The target was the HMA domain-containing protein from Prevotellaceae, and the binder was a nanobody.

Target sequence: MALAIVSITTFAQKAKSADTLQITTTPQMHCSNCEKKIKGNIRFVKGVKKIDTSISNQTVTIVYEPKKSNYQDFVKAFENIGYSIEKVSNKK

Starting nanobody sequence: QVQLQESGGGLVQTGGSLRLSCKASGRTGGIAAMAWSRQAPGKQREFVASIEVSDGVTYYSGSVKGRFTVSRDNAKETVYLQMNDLKPEDSAVYYCAAADPDPYSPSGFFRVYWGRGTQVTVSS

Computed backbone of the complex, before any changes:
């Protein structure tokens, strides 16, 4: 219990230096090329640590450092590759 | 640890061409992608181009597509950026980047390494 709590706390502290953004795109992702385009461009936005795409859920999930980038940086980055984005109604 | 060293920057006339190089050294075997970004004075760093190591697929920002080409020499662990039809707005410090999986984080996390940058100045 204590070791598991400490490990969870340590991981959560590391994760809290990072935030998670979940978004949908317009137009929707239709194929692996859409996913590759998003991953290949967005992963190099400053502070991005992880990016997952799901065609079945029509979501992109981004783990990033909030001191290095913010939502508007992602809005611009996606616009540069032809996508409008909207935040998913979320579960923090 | 991955170290990145850019080279090939300089002064060039509008309409000219320039080729940047970035050599990766250190523990390079896990690099999954390499990229170029650039930053002009007073602007945010912006993505330019990237190349996937495994299949060679490339991506470009809209502002450089058709004019710039990213390529990689597997044997030299070097990525290149061929810049043609250069414009004054391409003037910036160009940074090389590499991404590898982060072995100390949950699956799917990556680390991004950045070089020190090389200056490109395009005169009108």
């Amino acid at each position: 219990m204590a070791l598991a709590i400490v490990s969870i706390t340590t991981f959560a502290q590391k994760a809290k230096s990072a935030d998670t953004l979940q978004i949908t795109t317009t137009p929707q992702m239709h194929c692996s090329n859409c996913e590759k385009k998003i991953k290949g461009n967005i992963r190099f936005v400053k502070g991005v640590k992880k990016i997952d795409t799901s065609i079945s859920n029509q979501t992109v999930t981004i783990v990033y450092e909030p001191k290095k980038s913010n939502y508007q940086d992602f809005v611009k980055a996606f616009e540069n590759i032809g996508y409008s984005i909207e935040k998913v109604s979320n579960k923090k | 640890q991955v170290q990145l060293q850019e080279s090939g920057g300089g002064l060039v006339q509008t309409g000219g061409s320039l080729r940047l190089s970035c050599k990766a050294s250190g523990r390079t075997g896990g690099i999954a992608a390499m990229a170029w970004s650039r930053q002009a004075p007073g602007k945010q760093r912006e993505f330019v181009a990237s190349i996937e190591v495994s299949d060679g697929v490339t991506y470009y920002s809209g502002s450089v597509k058709g004019r710039f080409t990213v390529s990689r020499d597997n044997a030299k662990e070097t990525v290149y950026l061929q810049m043609n039809d250069l414009k004054p707005e391409d003037s910036a410090v160009y940074y090389c980047a590499a991404a590898d999986p982060d072995p100390y984080s949950p699956s799917g996390f990556f680390r991004v390494y950045w070089g020190r940058g090389t200056q490109v100045t395009v005169s009108s």

The structures and the effects on binding described here were all calculated; none was measured in an experiment.

The first variant carried Y104V, a replacement in CDR3 of the binder. Tyr104 had no steady contact with the target. The replacement was predicted to leave binding about where it was, so the starting design remained the running best. Val104 made no steady contact either. Exchanging a large aromatic side chain for a small aliphatic one probably mattered little because neither reached the target.

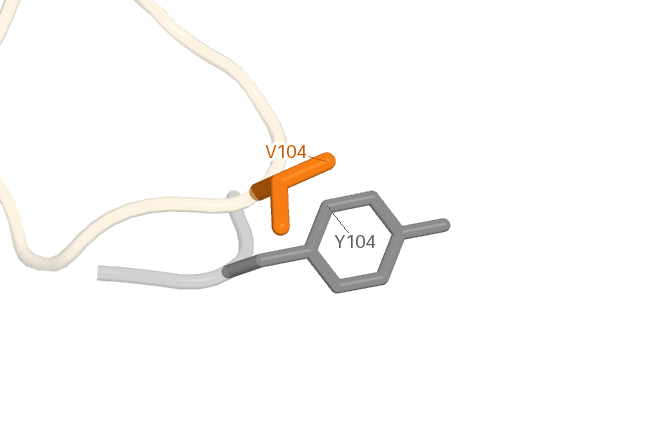
Close-up of Y104V, with the old side chain in gray and the new one in orange; no target residue (blue) is close enough to be drawn. Only one of the repeated predictions is pictured each time, with dashes for its possible hydrogen bonds; only those that persist from model to model count as bonds in the text.

The next variant combined A33D in CDR1 with S105R in CDR3. Binder Ala33 had packed against target Phe44, while Ser105 had no steady contact. Together the replacements were predicted to cause no real change in binding, and neither was kept. Asp33 formed a salt bridge with target Arg43, but the binder's Glu52 lost its own bridge to that same arginine, and hydrogen bonds from Gln44 and Ser107 disappeared. The new charge pairing was probably offset by these losses. Arg105 touched nothing steadily.

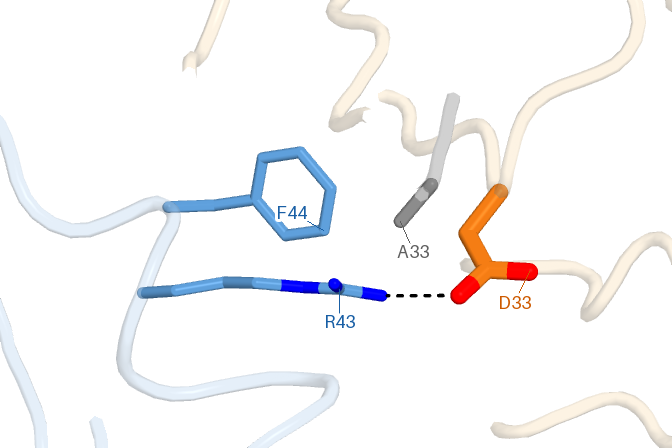
Close-up of A33D beside target residues Arg43 and Phe44.

S105M was then tried alone on the starting design. Ser105, in CDR3, had no steady partner on the target. This variant was predicted to strengthen binding, and Met105 entered the running best. The contacts do not explain the gain: Met105 also lacked a steady contact, and the backbone hydrogen bond from binder Ser107 to target Lys50 was lost.

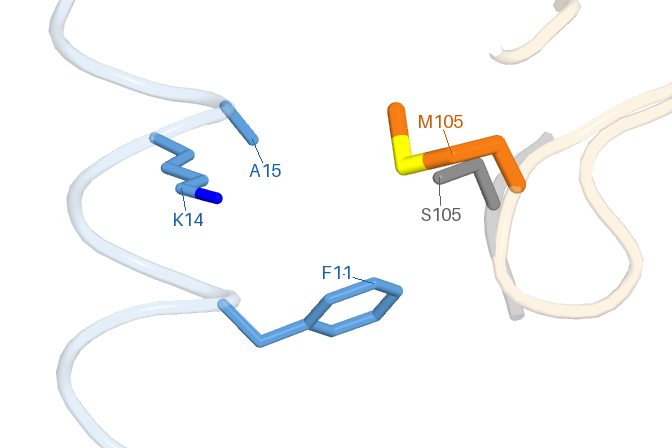
Close-up of S105M, with target residues Phe11, Lys14 and Ala15 drawn.

F110E changed a central CDR3 residue. Phe110 had packed over target Arg43, Val48, Lys49 and Lys50, and its backbone was hydrogen-bonded to that of Lys49. Predicted binding stayed about level, and Phe110 was retained. Glu110 gave up the broad packing but formed a salt bridge with Arg43, and the backbone pairing with Lys49 survived. The hydrogen bond from Ser107 to Lys50 also returned. A negative charge suits this basic surface, which may have compensated for the lost aromatic contact.

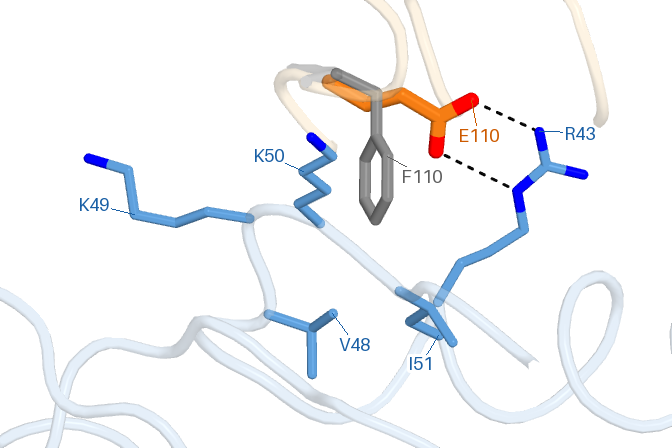
Close-up of F110E with target residues Arg43, Val48, Lys49, Lys50 and Ile51.

A99L enlarged a small CDR3 side chain. Ala99 had rested against target Phe44. The variant was predicted to strengthen binding, and Leu99 joined Met105 in the running best. Leu99 reached both Phe44 and Arg43, and binder Phe110 gained a contact with Ile51, although Ala33 no longer touched Phe44. The likely reason is that leucine offers the phenylalanine more hydrophobic surface than alanine does.

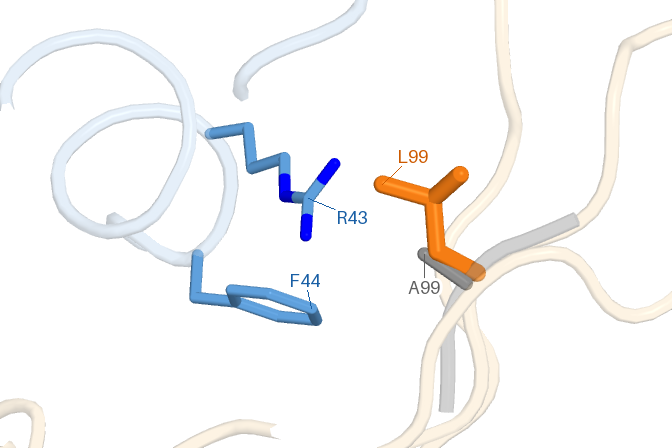
Close-up of A99L at target residues Arg43 and Phe44.

Y59R fell in CDR2, where Tyr59 had lain against target Lys36, Lys37 and Gly40. It was predicted to weaken binding greatly, and Tyr59 stayed. The model no longer placed the binder with confidence, so no new contacts can be described. Arginine put a positive charge where two lysines already sat, and it removed an aromatic ring; repulsion is a plausible cause.

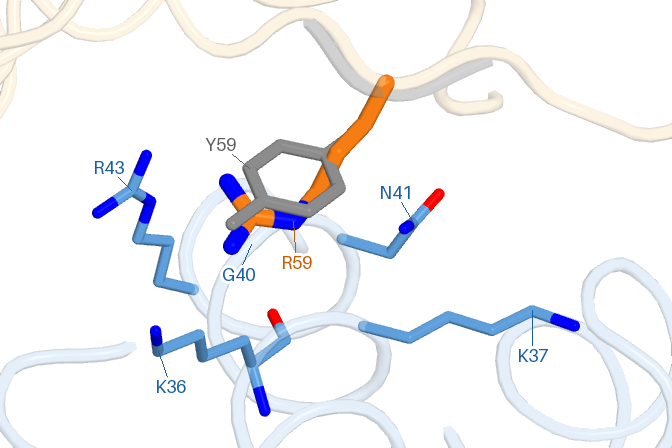
Close-up of Y59R, with the variant laid onto the earlier design's pose, near target residues Lys36, Lys37, Gly40, Asn41 and Arg43.

S50T, also in CDR2, added one methyl group to a side chain that had packed on target Phe44. Despite the modest chemical change, this variant too was predicted to weaken binding by a wide margin, and Ser50 was kept. Confidence in the binding pose was lost. Threonine retains the hydroxyl, so the added bulk may have been the difficulty, though the contacts cannot confirm it.

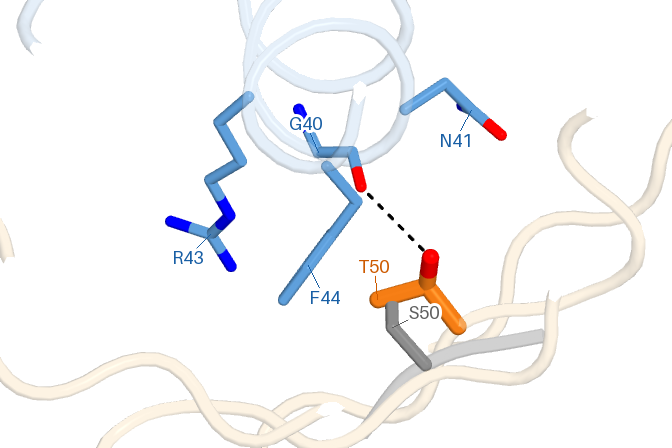
Close-up of S50T with target residues Gly40, Asn41, Arg43 and Phe44.

A35R placed a long, charged side chain in CDR1, where the small Ala35 had sat against target Phe44. A large loss of binding was predicted, and the running best did not change. Again the model gave no reliable placement. Arginine is both much bulkier than alanine and positively charged, making it a poor match for a hydrophobic contact with Arg43 nearby.

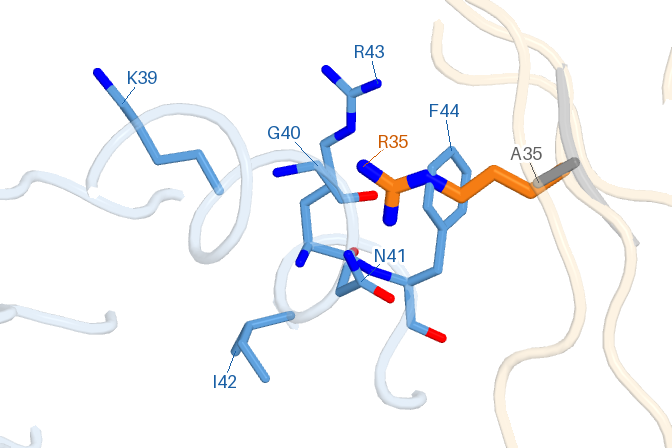
Close-up of A35R, with the variant laid onto the earlier design's pose, near target residues Lys39, Gly40, Asn41, Ile42, Arg43 and Phe44.

Two CDR3 replacements, D100L and Y104D, were then made together. Neither Asp100 nor Tyr104 had a steady contact with the target. The pair was predicted to strengthen binding, and both entered the running best alongside Met105 and Leu99. Leu100 and Asp104 still touched nothing steadily; the one recorded gain was a hydrogen bond from the backbone of binder Phe47 to target Asn80. That bond lies away from both replacements and does not clearly account for the improvement, nor can the credit be divided between them.

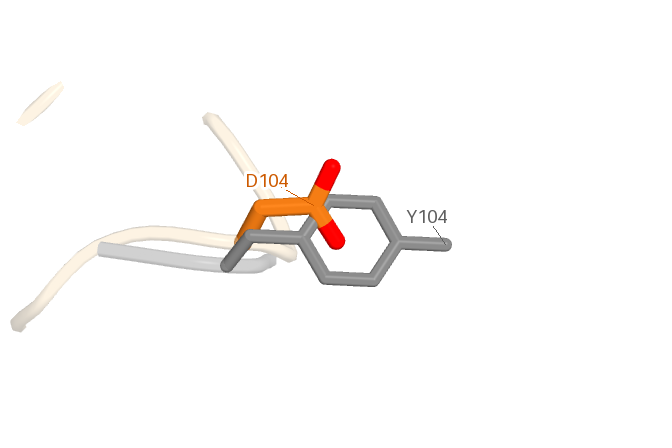
Close-up of Y104D; no target residue is close enough to be drawn.

F109Y added a hydroxyl to a CDR3 phenylalanine that had packed on target Lys49, Lys50 and Val63. Binding was predicted to hold about steady, and Phe109 remained. Tyr109 kept its contacts with the two lysines but not with Val63. Preserving the aromatic ring probably preserved most of what this position contributed.

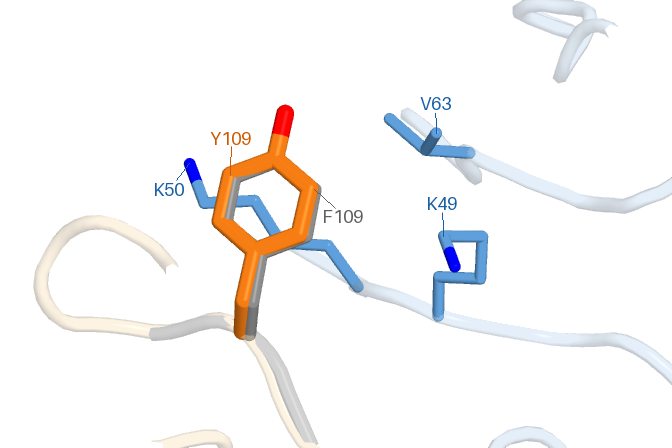
Close-up of F109Y with target residues Lys49, Lys50 and Val63.

V57T exchanged a hydrophobic CDR2 side chain for a polar one of similar size. Val57 had no steady contact with the target. No meaningful change in binding was predicted, and the valine was kept. Thr57 made no steady contact either, which fits a position with little direct part in the interface.

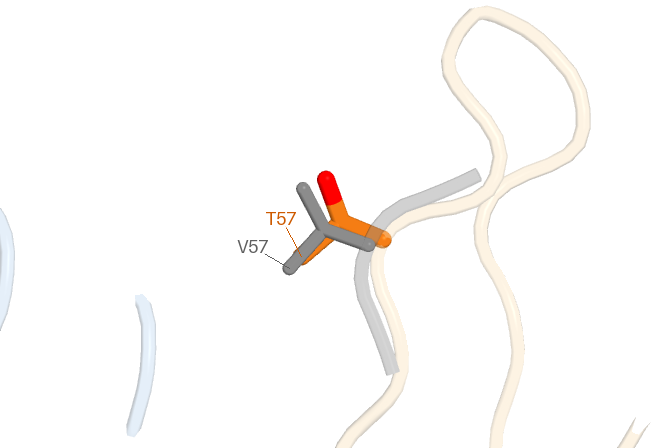
Close-up of V57T; no target residue is close enough to be drawn.

R111D reversed the charge of a CDR3 residue that had no steady contact with the target. It was predicted to leave binding essentially unchanged, and Arg111 stayed. Yet Asp111 formed a salt bridge with target Lys49, while binder Asp102 and Asp104 formed others with Lys14, and Asp104 also packed on Thr10. The opposite charges explain the new pairings, but the contacts do not show why they brought no predicted benefit.

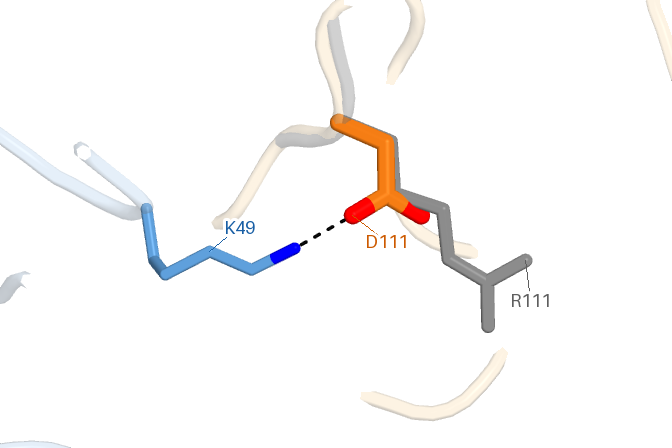
Close-up of R111D, with the old binder laid onto the new pose, beside target residue Lys49.

A further variant paired R111D with A32Q in CDR1. Ala32, like Arg111, had lacked a steady contact. The combination was predicted to bind about as well as the running best, and neither replacement was adopted. Asp111 again bridged to Lys49, and Asp102 paired with Lys14 and Lys49, but binder Arg45 lost its packing on Lys46. Gln32 touched nothing steadily. As R111D alone had also made little difference, adding A32Q brought no evident advantage.

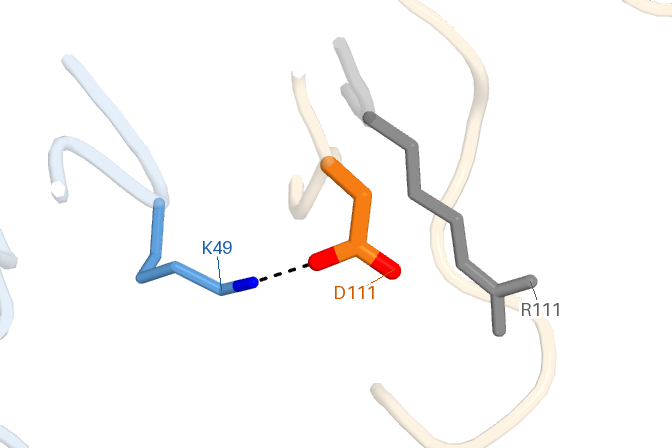
Close-up of R111D, from the variant that also carried A32Q, beside target residue Lys49.

A97P and F109L were tested together in CDR3. Ala97 had packed on target Phe44, and Phe109 on Lys49, Lys50 and Val63. The pair was predicted to weaken binding severely, and both original residues stayed. No trustworthy pose remained. Proline can restrict a loop's backbone, and leucine lacks an aromatic ring; either change could have contributed, and this variant cannot separate them.

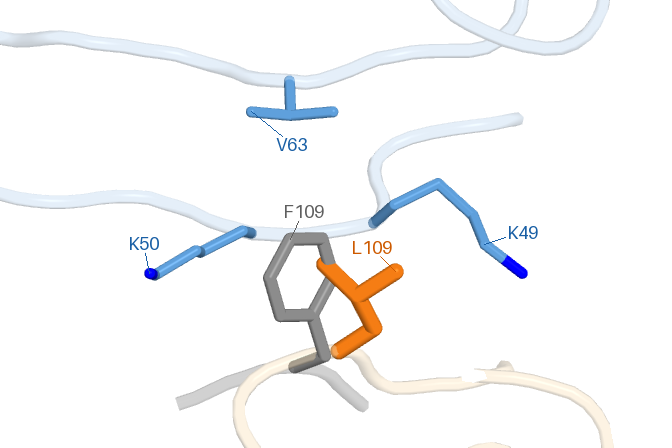
Close-up of F109L with target residues Lys49, Lys50 and Val63.

F109Y returned in combination with G29S, a CDR1 replacement at a glycine without steady target contact. Predicted binding was again about the same, and the running best was left as it was. This time Tyr109 retained contact with Lys49, Lys50 and Val63, while Ser29 reached nothing steadily. The result agrees with the earlier F109Y variant: tyrosine appears to be an acceptable aromatic substitute here.

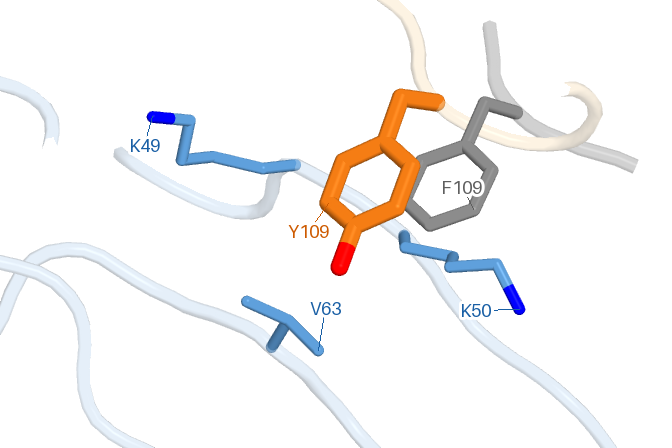
Close-up of F109Y, from the variant that also carried G29S, with target residues Lys49, Lys50 and Val63.

V112P altered a CDR3 valine that had packed on target Phe44. It was predicted to weaken binding greatly, so Val112 was kept. The pose could no longer be assigned with confidence. Proline's restricted backbone may have disturbed the loop, although the lost pose leaves this unproven.

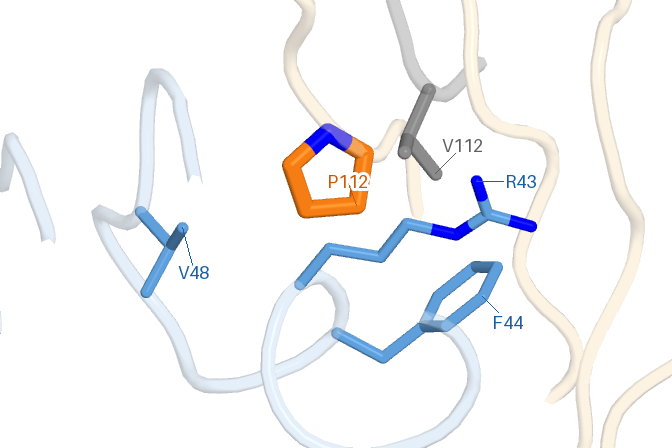
Close-up of V112P with target residues Arg43, Phe44 and Val48.

The overall best design therefore carried A99L, D100L, Y104D and S105M. It was predicted to bind far more strongly than the starting nanobody, with moderate confidence in its modelled interface.

Final nanobody sequence: QVQLQESGGGLVQTGGSLRLSCKASGRTGGIAAMAWSRQAPGKQREFVASIEVSDGVTYYSGSVKGRFTVSRDNAKETVYLQMNDLKPEDSAVYYCAALLPDPDMPSGFFRVYWGRGTQVTVSS

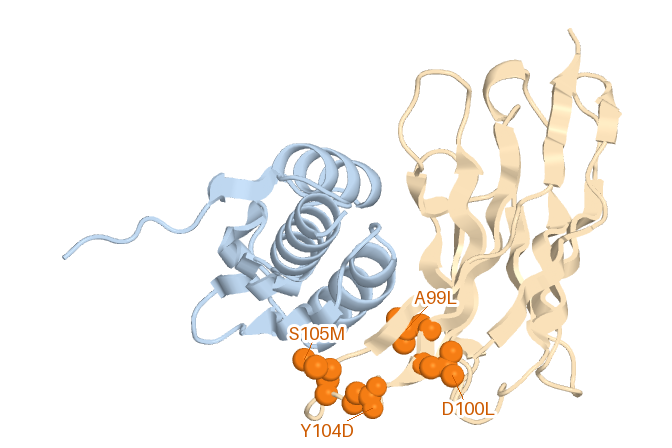
The whole final complex, with the target in pale blue, the binder in pale orange and the side chains that differ from the start shown as orange spheres.

The predictions favored a binder that surrounds target Phe44 with mostly small or hydrophobic side chains. Leu99 improved on alanine there, whereas Ala35 and Ser50 did not tolerate the larger replacements tried. Val112 did not tolerate proline; Ala97 may not either, but its proline was tested only alongside F109L. Near Lys36 and Lys37, Tyr59 was favored over arginine. Over Lys49, Lys50 and Val63, position 109 accepted phenylalanine or tyrosine; leucine remains in doubt because it came with A97P.

Around Arg43, acidic side chains can pair with the target's charge: Glu52 did so in the final model, and Glu110 was about as good as Phe110. New salt bridges were no guarantee of stronger predicted binding, however, as A33D with S105R and both R111D variants showed. Methionine at position 105 and the joint D100L and Y104D replacements were favored without a clear contact-based reason. The predictions advise most against added positive charge at positions 35 and 59, extra bulk at position 50 and proline at position 112.